Engineer: A tryptophan sits on a strand amid the helices of this site. The target is a DUF5615 family PIN-like protein from Halovivax, and the binder is a nanobody, numbered sequentially.

Target: MTTPPLLLDEHVPRVLEHTFDSSGYETVRADERFEPGTDDEQLFAWCRANGHVLCSNDRDFVSMAEGHDHAGVLLYTDQAWVRTHPRDVLNTVDYVVAEFGSAGLDGQIVWLEAWRDAR

Starting nanobody: DVQLVESGGGLVQAGGSLRVSCAASGRTPGLSAMGWFRQAPGKEREFVAAISLVDDETYYADSVKGRFTISRDSAKNTVYLQMNSLKPEDTAVYYCAADRSALSLSNLSPSKFKYWGQGTQVTVSS

The predicted pose of the binder on its target:
């Protein structure tokens, strides 16, 4: 399975970042790559140009991604799930990536909780 | 893949109420939004109401706000549209729609929904 590189929002827990890393995902943290105050349009443009899928807990990205080309967005709202069951989150992301296949996640905004029980 | 089946349509007098339902089956994991559109003869399919399957947020077309209520039963993968204070202008085929993308205001157009039901006729007589 070919894994897309991920850009992780600053609020994504380090435990999830490490879980992705150890499974073979390339990860970049937004707060380490970009200066504070970088607007979301610049962040989306970078993700599109570099093929990174954005991972975030910020629902505002649904609205912000509208009308812009992007390489995909993975959203979650269940903070406890992500912090306490990062391997389950990883398995969910693996399932989503596999289901979208060679077409990838371009232009897709996916709620991870919607896929949580699919596997 | 995903099958959507509407039921509950029929003939009702103006001022009356009707409840339509939509059951989703097949490969339903990943559905994040479900909703209702309607189409009267000679008109374009128009948005009626939608609900997020992740957080239960609801959205309504202005023409139905205060009269229609969308709800769901997550245990049954079923979405309901309760239609009250019906008017002859509500006469249409009502279609259930679903999609795996996150719900937003721009995602409320028909072109943003991948899965569709066959429709159920609602006729409101004056």
């Amino acid at each position: 399975m070919t894994t897309p590189p991920l850009l992780l929002d600053e609020h994504v827990p380090r435990v999830l970042e490490h879980t992705f890393d150890s499974s073979g995902y390339e990860t970049v943290r937004a707060d380490e790559r970009f200066e504070p105050g970088t607007d979301d349009e610049q962040l989306f443009a970078w993700c599109r140009a570099n093929g990174h899928v954005l991972c975030s807990n910020d629902r505002d990205f649904v609205s912000m991604a509208e009308g812009h080309d992007h390489a995909g967005v993975l959203l979650y709202t269940d903070q406890a799930w992500v912090r306490t069951h990062p391997r389950d989150v990883l398995n969910t992301v693996d399932y989503v990536v596999a289901e979208f296949g060679s077409a990838g996640l371009d232009g897709q905004i996916v709620w991870l909780e919607a896929w949580r029980d699919a596997r | 893949d995903v099958q959507l089946v509407e039921s509950g349509g029929g003939l009702v007098q103006a001022g009356g109420s009707l409840r339509v339902s939509c059951a989703a089956s097949g490969r339903t994991p990943g559905l994040s939004a479900m909703g209702w559109f309607r189409q009267a003869p000679g008109k374009e399919r128009e948005f009626v109401a939608a609900i997020s399957l992740v957080d239960d947020e609801t959205y309504y077309a202005d023409s139905v706000k205060g009269r229609f209520t969308i709800s769901r039963d997550s245990a049954k993968n079923t979405v309901y549209l309760q239609m009250n204070s019906l008017k002859p202008e509500d006469t249409a085929v009502y279609y259930c729609a679903a999609d795996r993308s996150a719900l937003s205001l721009s995602n409320l157009s028909p072109s943003k929904f991948k899965y569709w039901g066959q429709g159920t006729q609602v006729t409101v007589s004056s």

Analyst: That is the target's Trp111, touched by the binder's Val54 in CDR2 and Ala102 in CDR3. The binder's Asp55 and Glu57 form salt bridges with target Arg59. All structures here are models, and the binding outcomes are predicted from them, not measured.

Engineer: What does phenylalanine in place of the binder's Pro29 do?

Analyst: It ranks worse. Proline in CDR1 rests against target Ala118, while phenylalanine also reaches Glu99 and Trp115. Proline's backbone rigidity may matter more than the added contact.

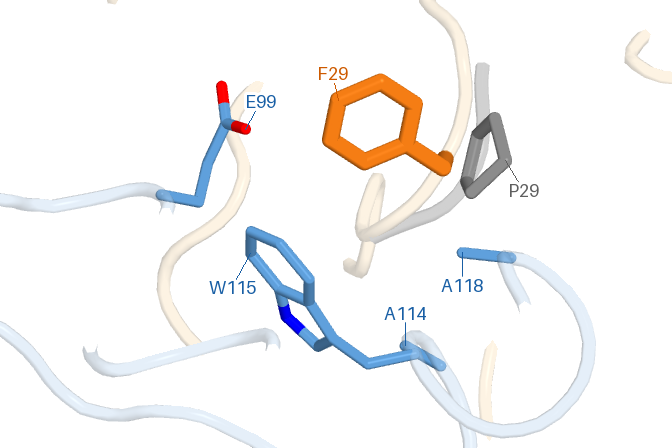
Phenylalanine in place of Pro29 near target Glu99, Trp115 and Ala118, with the old side chain gray, the new orange and target residues blue. Only one of the repeated predictions is pictured each time, with dashes for its possible hydrogen bonds; the description keeps to bonds found in a majority of the models.

Engineer: And proline in place of Leu31, with arginine in place of Leu105?

Analyst: Predicted binding is far weaker, with no reliable pose. Leu31 only grazes target Ala114, and Leu105 has no lasting contact. Proline might distort CDR1, but the two mutations cannot be separated.

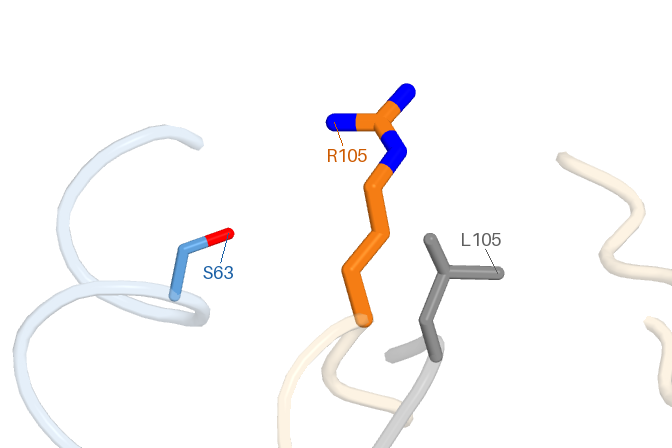
Arginine in place of Leu105, near target Ser63.

Engineer: What about asparagine in place of the binder's Lys114?

Analyst: That is predicted to bind more tightly and becomes the best design so far. Neither CDR3 residue steadily touches the target, suggesting an indirect effect. Binder Pro29 shifts from target Ala118 to Tyr95 and Trp115, while Arg27 loses its salt bridge to target Glu99 and Gly30 its backbone hydrogen bond to target Ala114.

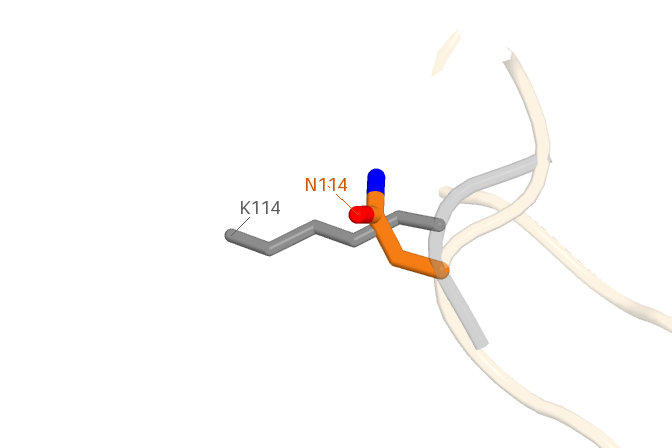
Asparagine in place of Lys114, with no target residue close enough to draw.

Engineer: On that design, valine in place of Leu31?

Analyst: It ranks better and is kept. Both side chains just brush target Ala114, so contacts don't explain the gain.

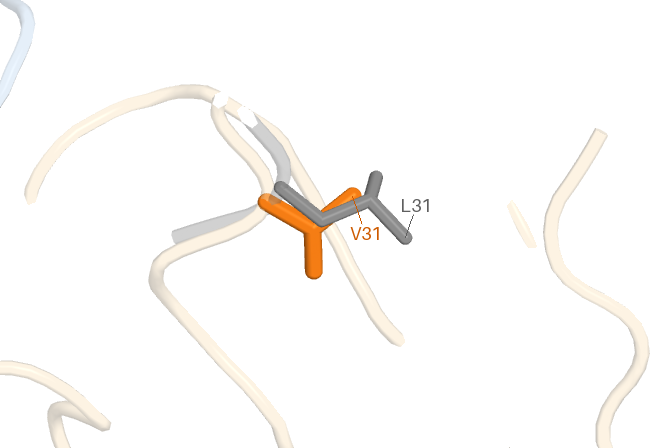
Valine in place of Leu31, with no target residue close enough to draw.

Engineer: How about isoleucine in place of Arg27, tyrosine in place of Gly30 and glutamine in place of Asp55?

Analyst: This variant ranks far worse and has no trustworthy pose. Glutamine lacks the charge that pairs Asp55 with target Arg59, and tyrosine may crowd target Ala114, Trp115 and Ala118, which glycine skims. No single cause is isolated.

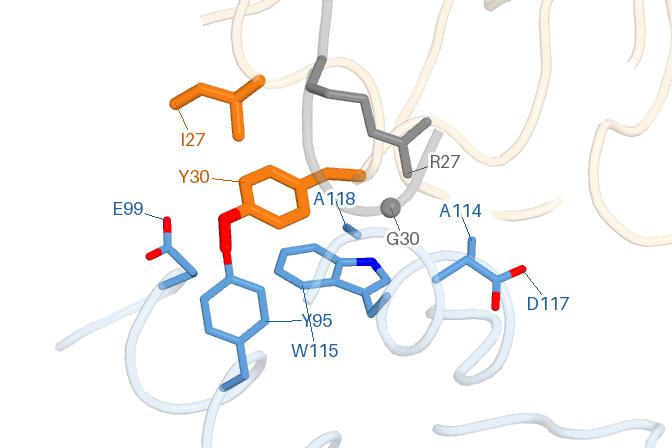
Tyrosine in place of Gly30 and isoleucine in place of Arg27, near target Glu99, Trp115 and Ala118.

Engineer: Valine in place of Leu103, threonine in place of Ser104 and asparagine in place of Ser106?

Analyst: Expect a much weaker binder. The first two CDR3 positions keep their contacts around target Val62, but Asn106 loses serine's contact with target Glu66. Binder Val54 and Asp55 also stop packing against target Glu113 and Trp111, respectively, although Glu57 regains a salt bridge to target Arg59.

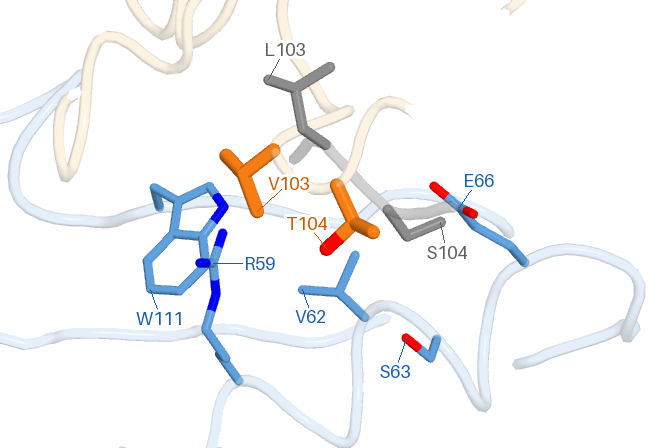
Threonine in place of Ser104 and valine in place of Leu103, near target Arg59, Val62 and Glu66.

Engineer: What happens with threonine in place of Ser32?

Analyst: Predicted binding is far weaker, and the pose becomes uncertain. This CDR1 serine lies against target Trp111, perhaps leaving no room for an extra methyl group.

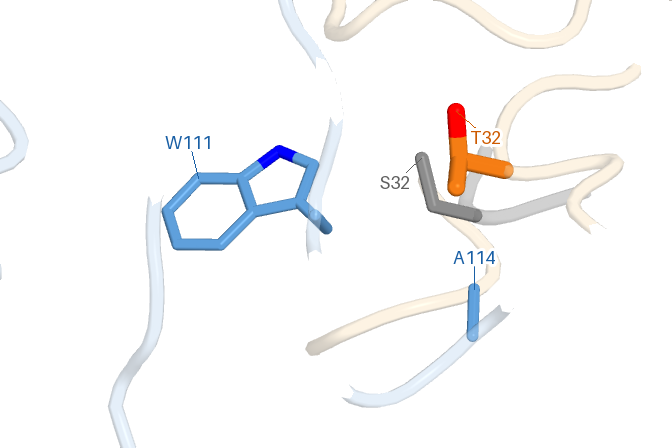
Threonine in place of Ser32, beside target Trp111 and Ala114.

Engineer: And aspartate in place of Glu57?

Analyst: It is predicted to bind more weakly. Glutamate lies along target Arg59, whereas the shorter aspartate forms a salt bridge with it. However, binder Asp55 loses contact with target Trp111, and binder Arg100 with target Trp115. That packing may be worth more than the charge pair.

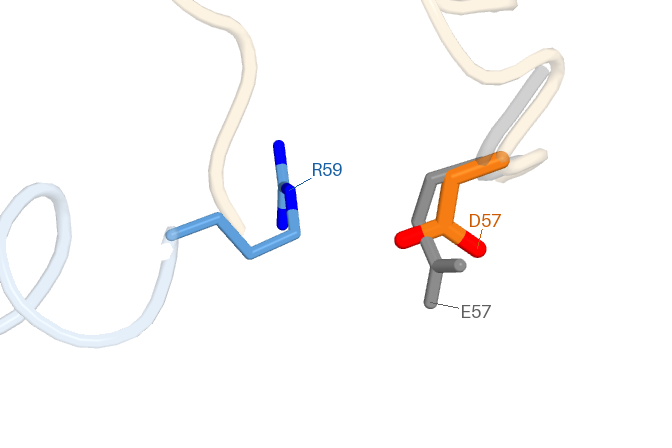
Aspartate in place of Glu57, beside target Arg59.

Engineer: What of isoleucine in place of Val31, asparagine in place of Ser101 and tyrosine in place of Ser106?

Analyst: The variant is expected to be a stronger binder, and all three carry forward. Ile31 still only grazes target Ala114. Ser101 hardly reaches target Ile109, but asparagine hydrogen-bonds to its backbone and to Gln108. Tyrosine's broad ring extends the contact at 106 from target Glu66 to Ser63. Either CDR3 mutation could account for the gain.

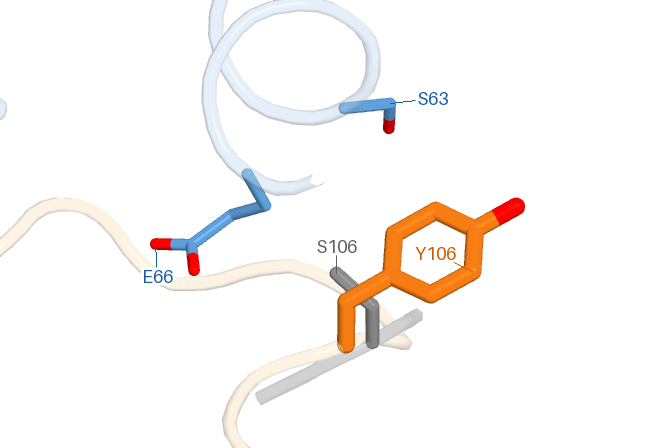
Tyrosine in place of Ser106, beside target Ser63 and Glu66.

Engineer: Now aspartate in place of Ser32?

Analyst: It ranks far worse, with no dependable pose. Like threonine, aspartate is larger than serine, which suggests a tight space against target Trp111. Burying a charge there could add to the cost.

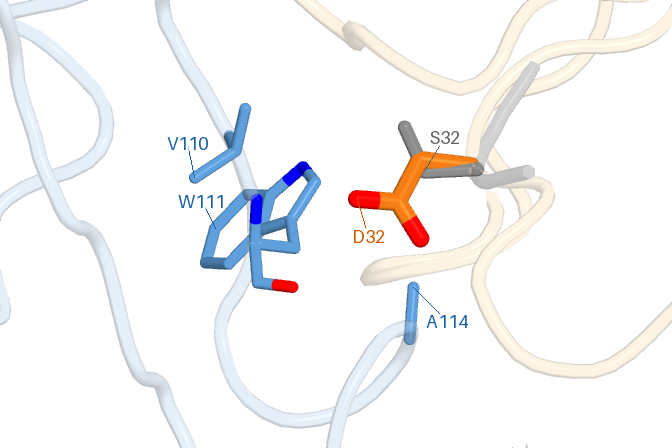
Aspartate in place of Ser32, laid onto the earlier design's pose near target Val110, Trp111 and Ala114.

Engineer: Aspartate in place of Leu105, together with arginine in place of Lys112?

Analyst: Predicted binding is stronger, making this the best design so far. Neither old CDR3 residue has a steady contact, and the new ones only brush target Ser63 and Glu66, respectively. Binder Ser104 gains contact with target Ser63 and a hydrogen bond to Glu66, while binder Tyr106 reaches target Gly67. The loop may sit more snugly along that helix.

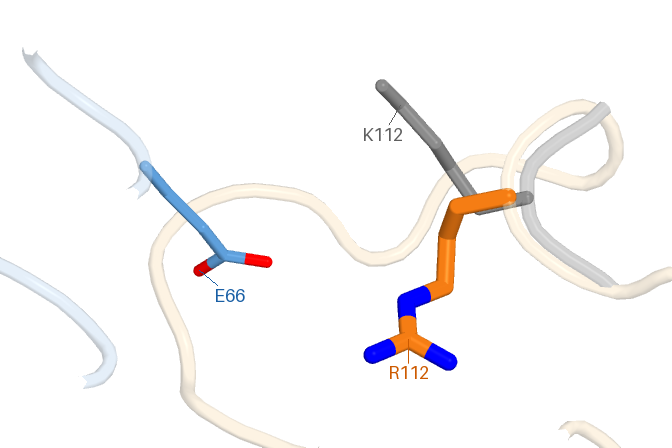
Arginine in place of Lys112, near target Glu66.

Engineer: What about phenylalanine in place of Pro29, isoleucine in place of Val54 and asparagine in place of Ser104?

Analyst: Together they are predicted to bind much more weakly. Phe29 adds contact with target Ala118, and Ile54 with target Ala114. Asn104 keeps the hydrogen bond to target Glu66 but leaves Ser63, and binder Tyr106 leaves target Gly67. Only phenylalanine also appears alone, where it ranks worse too.

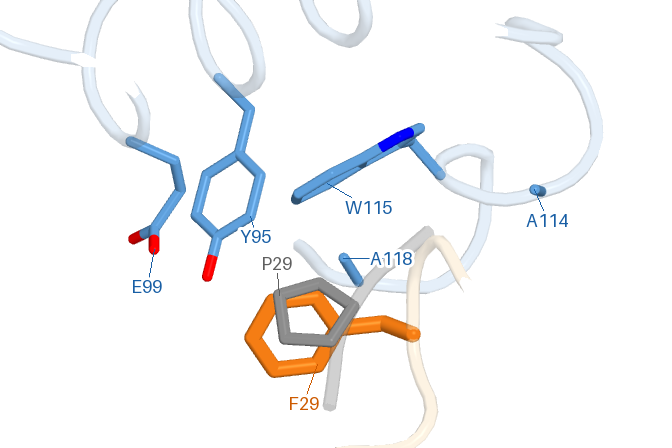
Phenylalanine in place of Pro29, near target Tyr95, Trp115 and Ala118.

Engineer: And aspartate in place of Gly30, with methionine in place of Val54?

Analyst: This ranks far worse, and no convincing pose emerges. Valine fits against target Trp111 and Glu113, and glycine lies close to the target's Ala114 helix. Either larger replacement could crowd the interface.

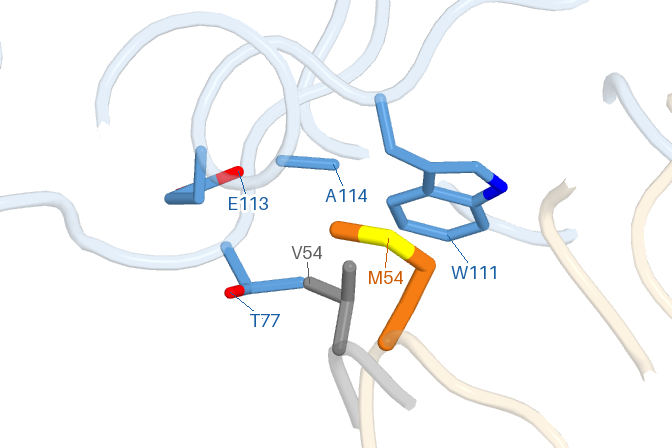
Methionine in place of Val54, near target Thr77, Trp111 and Glu113.

Engineer: Arginine in place of Asp55, aspartate in place of Leu103 and isoleucine in place of Ser104?

Analyst: Predicted binding is far weaker. Arg55 puts a positive charge beside target Arg59, replacing a salt bridge with likely repulsion. Asp103 loses leucine's backbone hydrogen bond to that arginine, and Ile104 loses serine's hold on target Val62, Ser63 and Glu66. New salt bridges from binder Glu57 and Asp105 to Arg59 apparently cannot compensate.

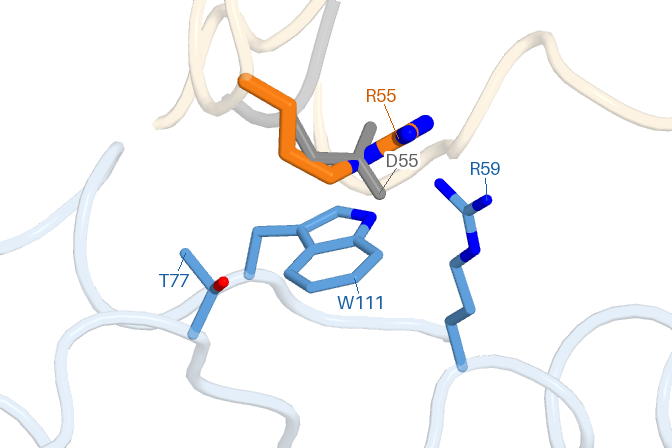
Arginine in place of Asp55, near target Arg59, Thr77 and Trp111.

Engineer: How does the binder fare with tryptophan in place of Pro29, histidine in place of Asp55 and tryptophan in place of Glu57?

Analyst: It ranks far worse. Trp29 trades target Tyr95 for Ala118. His55 hydrogen-bonds to target Thr77 but gives up the Arg59 salt bridge. Trp57 reaches target Trp111, while binder Ser32 loses touch with it. Bulk and lost negative charge may both contribute.

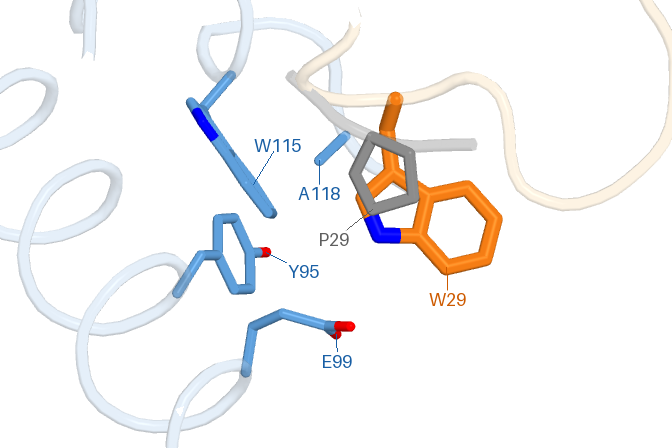
Tryptophan in place of Pro29, near target Tyr95, Trp115 and Ala118.

Engineer: Which design is best overall?

Analyst: The one carrying Ile31, Asn101, Asp105, Tyr106, Arg112 and Asn114. It ranks far better than the start, with a confidently modeled interface.

Final nanobody: DVQLVESGGGLVQAGGSLRVSCAASGRTPGISAMGWFRQAPGKEREFVAAISLVDDETYYADSVKGRFTISRDSAKNTVYLQMNSLKPEDTAVYYCAADRNALSDYNLSPSRFNYWGQGTQVTVSS

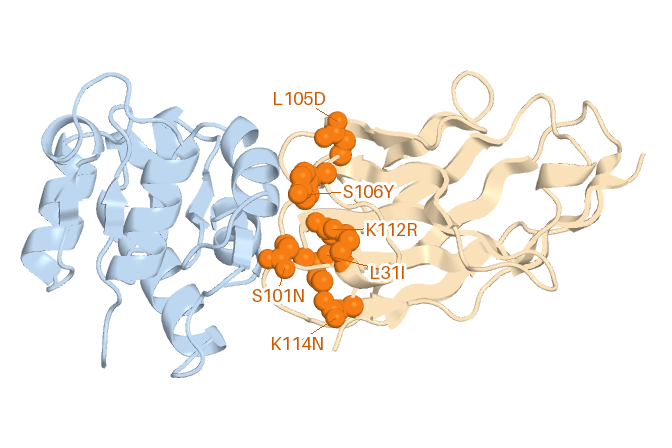
The final complex, with the target pale blue, the binder pale orange and side chains that differ from the start as orange spheres.

Engineer: So what does this target want?

Analyst: The predictions favor compact binder residues around target Trp111: Ser32, Val54 and Ala102, the last also pairing backbones with target Ile109. Asn101 offers that strand another hydrogen bond. Target Arg59 suits acidic Asp55 and Glu57, with hydrogen bonds from binder Tyr59 and the Leu103 backbone. The target's Val62 to Gly67 helix suits small, polar Ser104 and aromatic Tyr106, while binder Pro29 and Arg100 cover target Trp115.

They disfavor enlarging Ser32 or putting an aromatic ring at 29. Replacing Gly30, Val54, Asp55 or Ser104 also looks risky, though that evidence comes only from combined mutations. Added contacts or salt bridges do not guarantee stronger predicted binding, and the favored variants mostly alter the interface's edges while preserving its core.